How does an antibody grip a patch where greasy side chains sit right beside charges of both signs? That is the problem posed by a mostly helical site on a MazG-like family protein from Enterococcus, where a group that suits one residue may offend its neighbour.

The target sequence: MDELITKVEQWAKDKGLNQADPKEQFLKVAEEFGEIASAMARSNDELFKDSVGDVIVTLIILSMQKGTNVQECLEMAYN

The starting antibody Fv: VH: EVQLEQSGAELMKPGASVKISCKATGYTGTHIDMEWIKQRPGHSLEWIGEILTLFSFEYYNEKVKGKVTFTADASSNTAYMQLSSLTSEDSAVYYCARDTVNDEYWGQGTTLTVSS VL: DIELTQSPATLSVTPGDSVSLSCRASQSIENVLHWYQQKSHESPRLLIKYASELMSGIPSRFSGSGSGTDFTLSINSVETEDFGVYFCQQVFQLPRTFGGGTKLDIK

Predicted structure:
């Protein structure tokens, strides 16, 4: 998990995504949550996995745009 | 295995527009991540830009100054690049490419020839 | 835009020789530099990411080094399949840019 998160963060930097507008990124997070609901309503397991992954990736990038990281956010919430 | 299949060679006249397609096969995601590269004969590679639909993000090299437009159709896993107001300077091979966290894939190239 | 200067423009070598190809950036790009090989009439092939990370399936005779502004691609004991053009690419800053290429020719 930690290794993959680090790779996604580097990939996001390489694409320039970490410097994009956090408000626009949040709208994408909300859209991807809607896709999870759609997958569940249709009992589509493949779409469900894809949509959950997309939400996670969008949150990783949103965290970077807000000057933190998803691991730090998760540690704060769990502890 | 992901493969990128580009549309075939194009012969166009100056002033026309052309749309090059790049279809991803072996991919199960619902969003398109694609970059585009130009190579004129005897020249280096020139990065045109990228489209990432999951993030509503597009970036265009300033050198393409409104000449290029990216679009995508997620239902067919196909990305498109449109070039407008063609000139002889647009004659080149155009590649699509997709880089993931672990791997990178390139299309076979689309040759565009613009002649009067 | 970040300029990448590759040298030499052409290297003529005999199979079995070892070579080093240079790529110099106009400003520091840390280690965010990739190396590609392109053979005639083919798409570029990624050899090395982040200056020194060899991609899966690339022979171990290829290696990369450097950081900041000066980078080197080394090929130990060149084989006939290695002839072609080599490009460096920076991915540190948009727009991404490529070097002018080094052509590796048979002597």
């Amino acid at each position: 998990m930690d290794e993959l998160i680090t790779k996604v963060e580097q990939w996001a930097k390489d694409k320039g995504l970490n410097q994009a507008d956090p408000k626009e990124q949040f709208l994408k997070v909300a859209e991807e949550f809607g896709e999870i609901a759609s997958a569940m309503a249709r009992s589509n397991d493949e779409l469900f996995k894809d949509s959950v992954g997309d939400v996670i990736v969008t949150l990783i990038i949103l965290s970077m745009q807000k000057g933190t990281n998803v691991q730090e956010c998760l540690e704060m919430a769990y502890n | 295995e992901v493969q990128l299949e580009q549309s075939g060679a194009e012969l166009m006249k100056p002033g026309a527009s052309v749309k090059i397609s790049c279809k991803a096969t072996g991919y199960t995601g619902t969003h398109i991540d694609m970059e585009w590269i130009k190579q004129r004969p005897g020249h280096s590679l020139e990065w045109i830009g990228e489209i990432l639909t999951l993030f509503s993000f597009e970036y265009y090299n300033e050198k393409v100054k409104g000449k290029v437009t990216f679009t995508a159709d997620a239902s067919s896993n196909t990305a498109y690049m449109q070039l407008s107001s063609l000139t002889s300077e647009d004659s080149a091979v155009y590649y699509c490419a997709r880089d993931t966290v672990n791997d990178e894939y390139w299309g076979q190239g689309t040759t565009l020839t613009v002649s009067s | 835009d970040i300029e990448l200067t590759q040298s030499p423009a052409t290297l003529s070598v005999t199979p079995g020789d070892s070579v080093s190809l240079s790529c110099r950036a106009s400003q520091s790009i840390e280690n965010v530099l990739h190396w590609y090989q392109q053979k005639s009439h083919e798409s570029p092939r990624l050899l090395i990411k982040y200056a020194s990370e060899l991609m899966s399936g690339i022979p171990s005779r290829f290696s990369g080094s450097g950081s900041g502004t000066d980078f080197t691609l080394s090929i130990n004991s060149v084989e006939t399949e290695d002839f072609g053009v080599y490009f460096c690419q920076q991915v540190f800053q948009l727009p991404r840019t490529f070097g002018g290429g080094t052509k590796l020719d048979i002597k």

Structures and outcomes here all come from computation, not from an assay. Antibody residues are marked heavy or light and numbered sequentially along each chain; all others are the target's. Each variant is built on the running best and compared with it.

What does heavy p.Leu52Phe do to a CDR-H2 leucine that rests against Trp11 and Lys15?

Prediction: The swap is expected to reduce affinity, and the starting design stays. No reliable binding arrangement emerges, so crowding by the larger ring is only a guess.

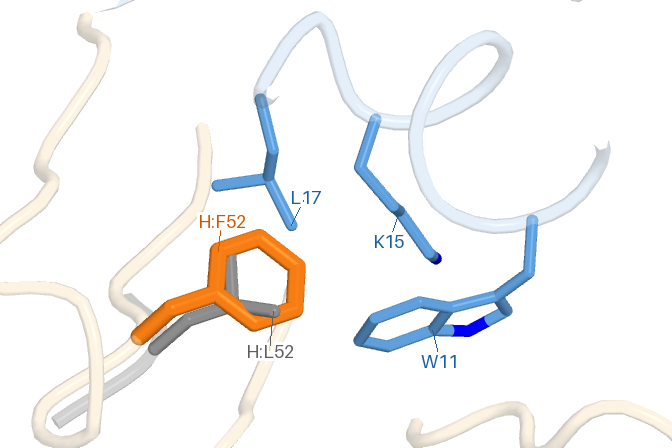
Heavy p.Leu52Phe by Trp11, Lys15 and Leu17, with the old side chain gray, the new one orange and target residues blue. Each close-up shows one of several predicted models, with close polar atoms joined by dashes; the text goes by what most predictions agree on, which may be fewer bonds.

Light Arg96, in CDR-L3, hydrogen-bonds to the Asp14 backbone and lies near Lys15. How does light p.Arg96His fare?

Prediction: It is predicted to strengthen binding and becomes the running best. Histidine keeps the hydrogen bond and, being mostly neutral, probably relieves repulsion from Lys15. The gain comes even though heavy Asp33 loses its salt bridge to that lysine.

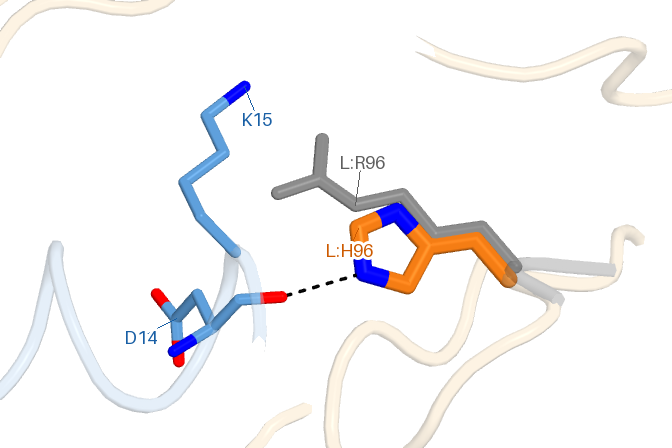
Light p.Arg96His beside Asp14 and Lys15.

What if light p.His96Lys replaces that histidine, the partner of the Asp14 backbone?

Prediction: Binding is predicted to weaken, so histidine stays. Lysine loses the hydrogen bond and puts a positive charge back beside Lys15. Both cationic residues trail histidine here, which supports repulsion as the explanation.

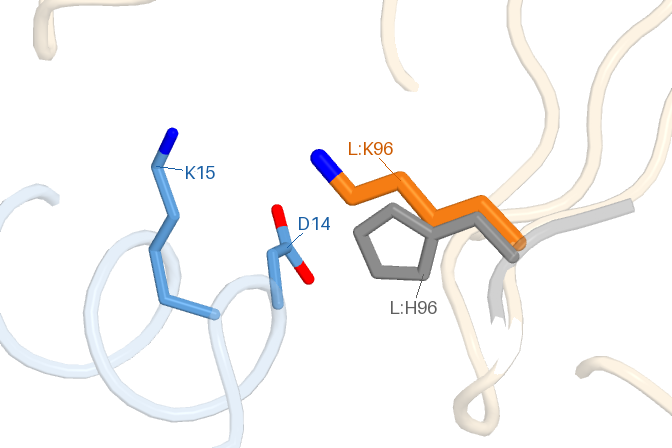
Light p.His96Lys with Asp14 and Lys15.

Heavy Thr100, in CDR-H3, only grazes Trp11. Does heavy p.Thr100Asn matter?

Prediction: The swap is predicted to be tolerated, but is not kept. Asparagine finds no lasting partner, and heavy Asp99 and heavy Val101 each lose a contact with Trp11, at no evident cost.

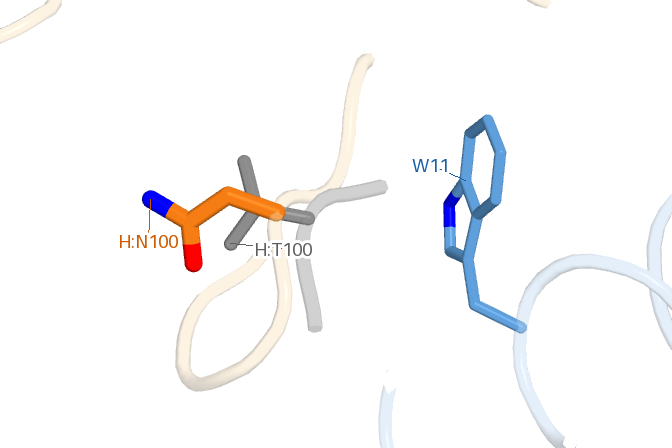
Heavy p.Thr100Asn near Trp11.

Heavy Phe57 lays its CDR-H2 ring against Leu17 and Ala20. What comes of heavy p.Phe57Lys?

Prediction: Affinity is expected to rise, making this the running best. Lysine still leans on Leu17 and adds a salt bridge to Glu24, while heavy Ser56 recovers an earlier hydrogen bond to Lys28. A carbon stem with a charged tip seems well suited to this border between greasy and acidic surface.

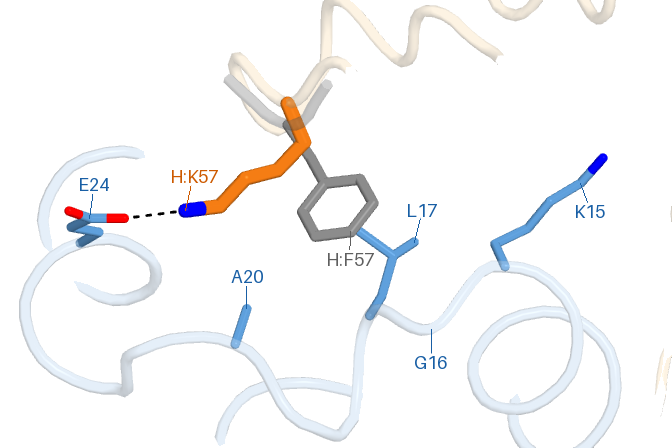
Heavy p.Phe57Lys with Leu17, Ala20 and Glu24.

Next door, heavy Ser56 touches Lys28 and hydrogen-bonds to it. What is the effect of heavy p.Ser56Arg?

Prediction: It is predicted to be damaging, and serine stays. Arginine reaches Glu31 for a salt bridge, but trades the hydrogen bond for a like charge beside Lys28, which probably outweighs the new pairing.

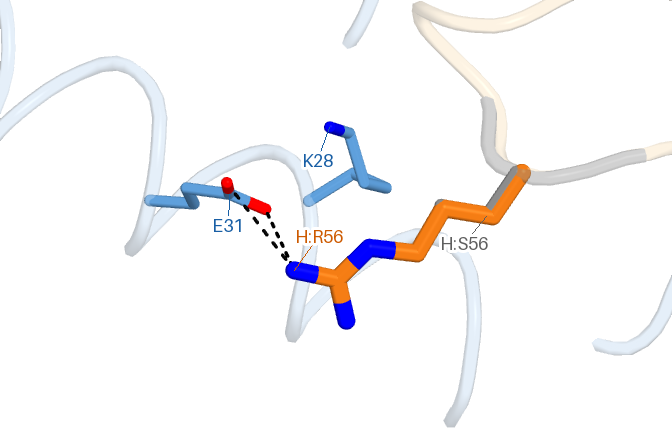
Heavy p.Ser56Arg with Lys28 and Glu31.

How does heavy p.Tyr59Phe with light p.Tyr50Asp/p.His96Gly perform? Heavy Tyr59 skims Lys15, Gly16, Leu17 and Ala20. Light Tyr50, in CDR-L2, sits against Gln10 and hydrogen-bonds to Asp14, whose backbone light His96 holds.

Prediction: The variant is expected to reduce affinity sharply and is dropped. The complex cannot be modelled with confidence. Removing both hydrogen-bond partners of Asp14 and placing an acid nearby could be responsible, but no swap is isolated.

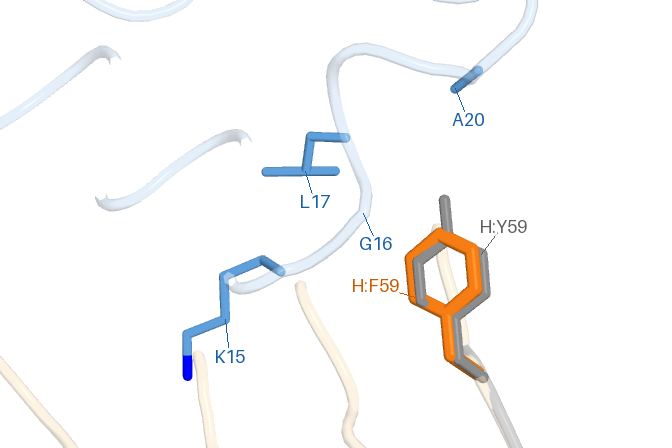
Heavy p.Tyr59Phe near Lys15, Gly16, Leu17 and Ala20.

What about heavy p.Gly29Ser/p.Ser56Asp with light p.Tyr50Ser? Heavy Gly29, in CDR-H1, brushes Asp50, heavy Ser56 bonds to Lys28, and light Tyr50 engages Gln10 and Asp14.

Prediction: Together they are predicted to weaken binding, and none is kept. Heavy Ser29 remains marginal, and light Ser50 loses the tyrosine's contacts. Heavy Asp56 pairs with Lys28 but sits near Glu31, mirroring arginine's dilemma. Either charge may be awkward there, though the lost tyrosine could equally explain the result.

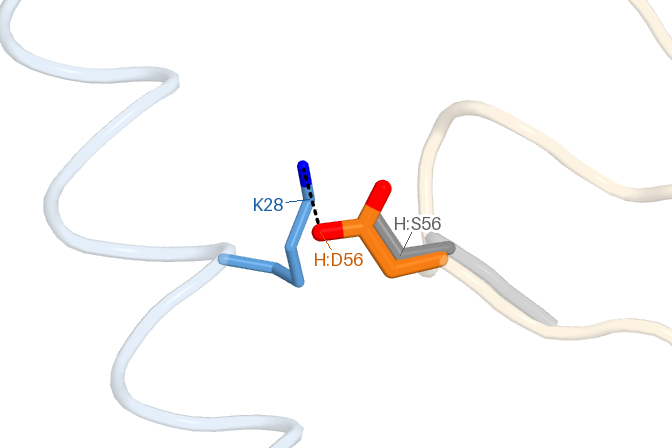
Heavy p.Ser56Asp beside Lys28.

Heavy Phe55, in CDR-H2, nestles among Trp11, Leu17, Val57, Thr58 and Ile61. What happens with heavy p.Phe55Glu?

Prediction: Affinity is expected to stay about level, and the running best is unchanged. Glutamate retains contact with Leu17 and Ile61 and hydrogen-bonds to Gln25, while heavy Leu54 picks up Val57 and a backbone hydrogen bond to Lys28. These gains plausibly offset the ring's lost packing.

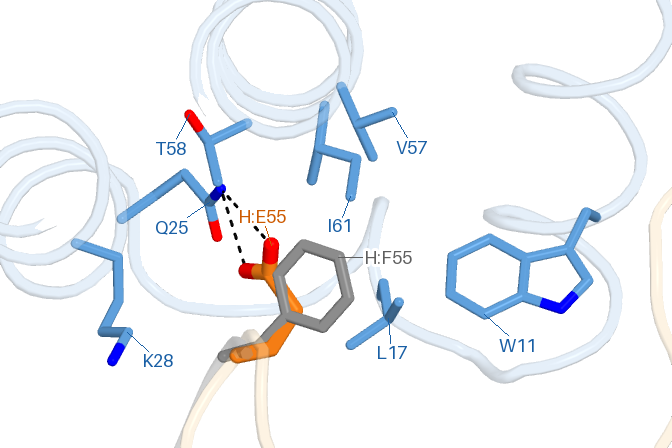
Heavy p.Phe55Glu among Trp11, Leu17, Gln25, Val57, Thr58 and Ile61.

And if that ring is replaced as part of heavy p.Phe55Glu/p.Asn102Asp/p.Glu104Asn? In CDR-H3, heavy Asn102 hydrogen-bonds to Lys7, and heavy Glu104 has no stable partner.

Prediction: The combination is predicted to be advantageous, and all three swaps enter the running best. Heavy Glu55 again finds Gln25, heavy Asp102 forms a salt bridge with Lys7, and heavy Asn104 stays unengaged. Heavy His31 also switches from Glu32 to Asp54. Since the glutamate alone made little difference, the new salt bridge is an attractive explanation, but it is never tested separately.

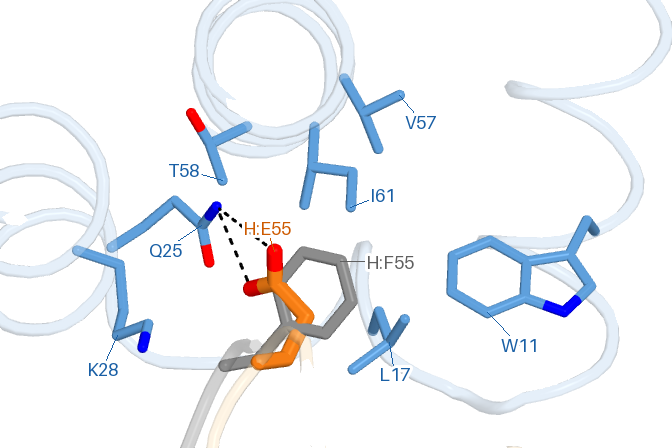
Heavy p.Phe55Glu with Leu17, Gln25, Lys28 and Ile61.

Light Val32, in CDR-L1, just reaches Asp14. What does light p.Val32Ser change?

Prediction: Little, as the swap is predicted to be tolerated; it is not carried forward. Serine makes no persistent contact, suggesting that this fringe position contributes little.

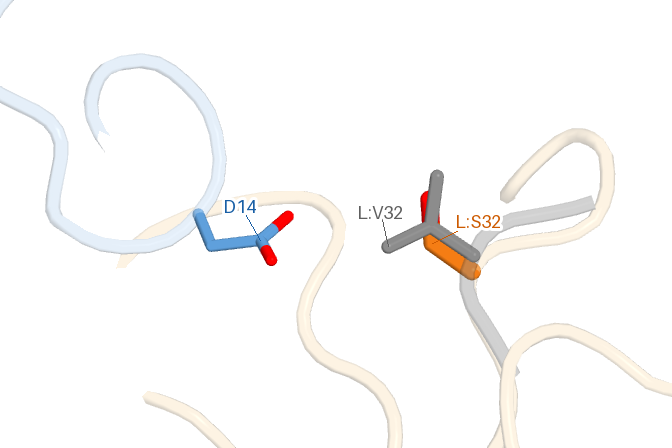
Light p.Val32Ser near Asp14.

Heavy Leu52 now lies against Lys15 and Leu17. How does heavy p.Leu52Gln compare?

Prediction: Weaker binding is predicted, so leucine remains. Glutamine keeps Lys15 but lets go of Leu17, probably because a polar amide is a poor partner for that greasy side chain.

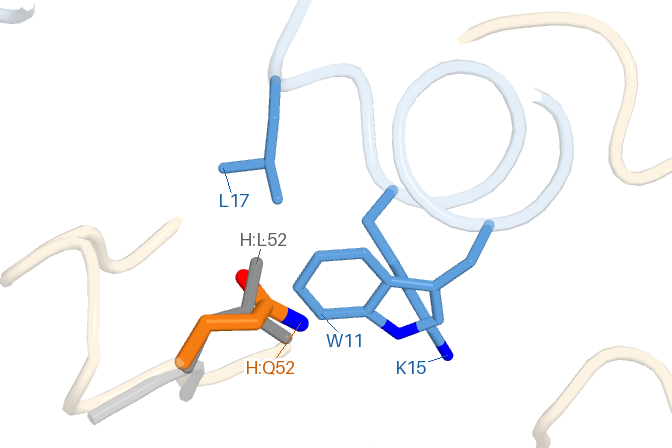
Heavy p.Leu52Gln with Trp11, Lys15 and Leu17.

What follows from heavy p.Leu52Lys/p.Tyr59Phe/p.Asp102Ala? The leucine contacts Lys15 and Leu17, the tyrosine now rests on Leu17, and the aspartate pairs with Lys7.

Prediction: This variant is predicted to be severely damaging and is set aside. It yields no trustworthy model of the complex. A positive charge beside Lys15 and the removal of the acid facing Lys7 are both plausible causes, but their shares cannot be separated.

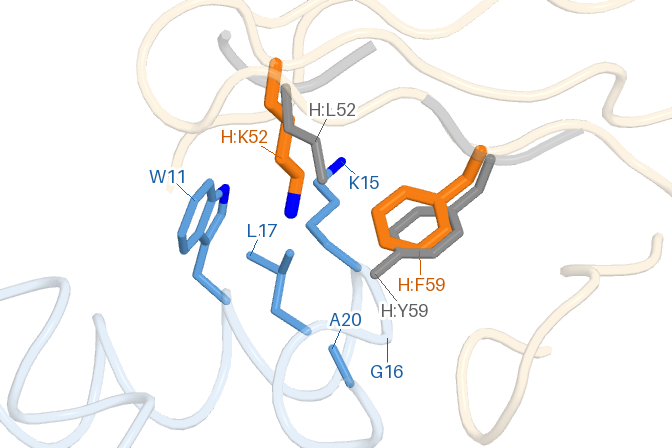
Heavy p.Leu52Lys/p.Tyr59Phe laid onto the earlier design's pose, near Trp11, Lys15 and Leu17.

Heavy Glu55 touches Leu17 and Ile61 and hydrogen-bonds to Gln25. What does heavy p.Glu55Gln do?

Prediction: The amide is expected to reduce affinity, and glutamate stays. Glutamine keeps the packing but loses the Gln25 bond, and heavy Asp33 loses its bonds to Trp11 and Lys15. It may fall between two workable options, offering neither phenylalanine's broad packing nor glutamate's polar anchor.

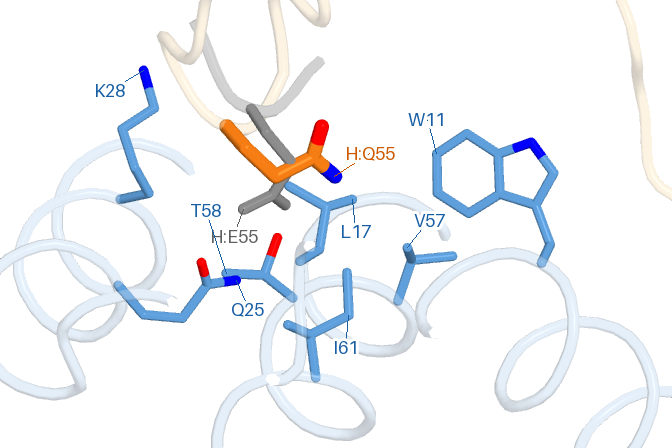
Heavy p.Glu55Gln with Leu17, Gln25 and Ile61.

How does heavy p.Leu52Pro play out, in place of the leucine spanning Lys15 and Leu17?

Prediction: Binding is predicted to weaken greatly, and the swap is discarded. No dependable structure of the complex results. Proline has less reach and restricts the backbone, so it may both remove packing and distort CDR-H2.

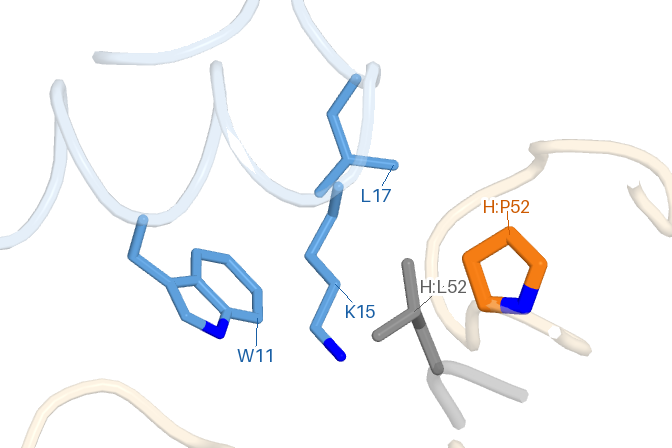
Heavy p.Leu52Pro by Trp11, Lys15 and Leu17.

What does heavy p.Glu35Asp/p.Tyr59His with light p.Leu94Tyr bring? Heavy Glu35, in CDR-H1, forms a salt bridge with Lys15, heavy Tyr59 rests on Leu17, and light Leu94, in CDR-L3, covers Gly16.

Prediction: A large drop in affinity is expected, so the running best stands. Heavy Asp35 keeps the salt bridge, and light Tyr94 meets Lys15 and hydrogen-bonds to its backbone. However, heavy His59 leaves Leu17, heavy Asp33 leaves Trp11, and heavy His31 leaves Asp54. Those losses may outweigh the added contacts, though no single swap can be blamed.

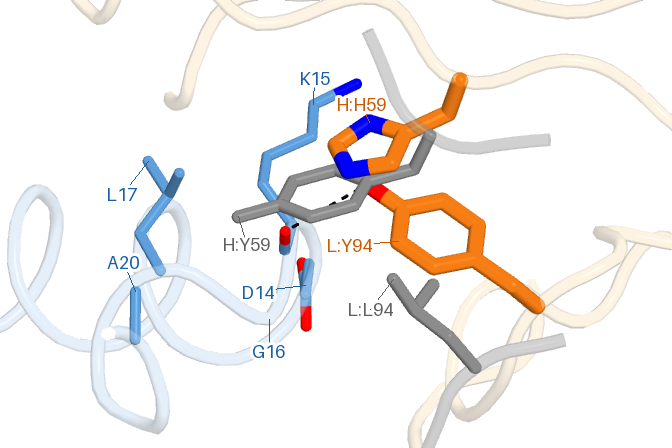
Light p.Leu94Tyr and heavy p.Tyr59His near Lys15, Gly16 and Leu17.

The best design overall carries heavy p.Phe55Glu/p.Phe57Lys/p.Asn102Asp/p.Glu104Asn and light p.Arg96His. Its interface is modelled with confidence, and it is predicted to bind far better than the start.

Its sequence: VH: EVQLEQSGAELMKPGASVKISCKATGYTGTHIDMEWIKQRPGHSLEWIGEILTLESKEYYNEKVKGKVTFTADASSNTAYMQLSSLTSEDSAVYYCARDTVDDNYWGQGTTLTVSS VL: DIELTQSPATLSVTPGDSVSLSCRASQSIENVLHWYQQKSHESPRLLIKYASELMSGIPSRFSGSGSGTDFTLSINSVETEDFGVYFCQQVFQLPHTFGGGTKLDIK

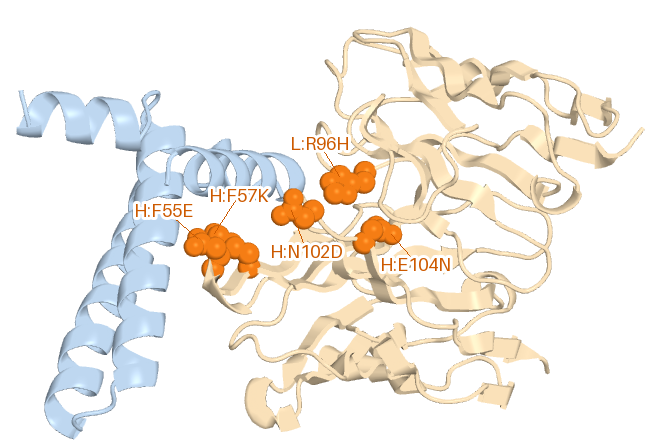
The whole final complex, target pale blue and antibody pale orange, with side chains that differ from the start as orange spheres.

So what does this target want? Around Lys15, the predictions favor acidic or neutral company: heavy Asp33 and heavy Glu35 supply salt bridges, and histidine at light 96 holds the Asp14 backbone without a full positive charge. Beside Lys15 and Leu17, they favor leucine at heavy 52, where aromatic, polar and proline replacements all do worse.

Elsewhere, they favor side chains that pack and pair at once: lysine at heavy 57 for Leu17 and Glu24, glutamate rather than glutamine at heavy 55 for Ile61 and Gln25, and probably aspartate at heavy 102 for Lys7. Phenylalanine at heavy 55 does about as well as glutamate in the single-swap comparison. Small, neutral serine suits heavy 56, between Lys28 and Glu31. The tyrosines at light 50 and heavy 59 look worth keeping, though they are only changed in combinations, while heavy 100 and light 32 appear more forgiving.

The things to avoid are positive charge next to Lys15 or Lys28, lost packing on Leu17, and a new salt bridge that brings a new repulsion with it.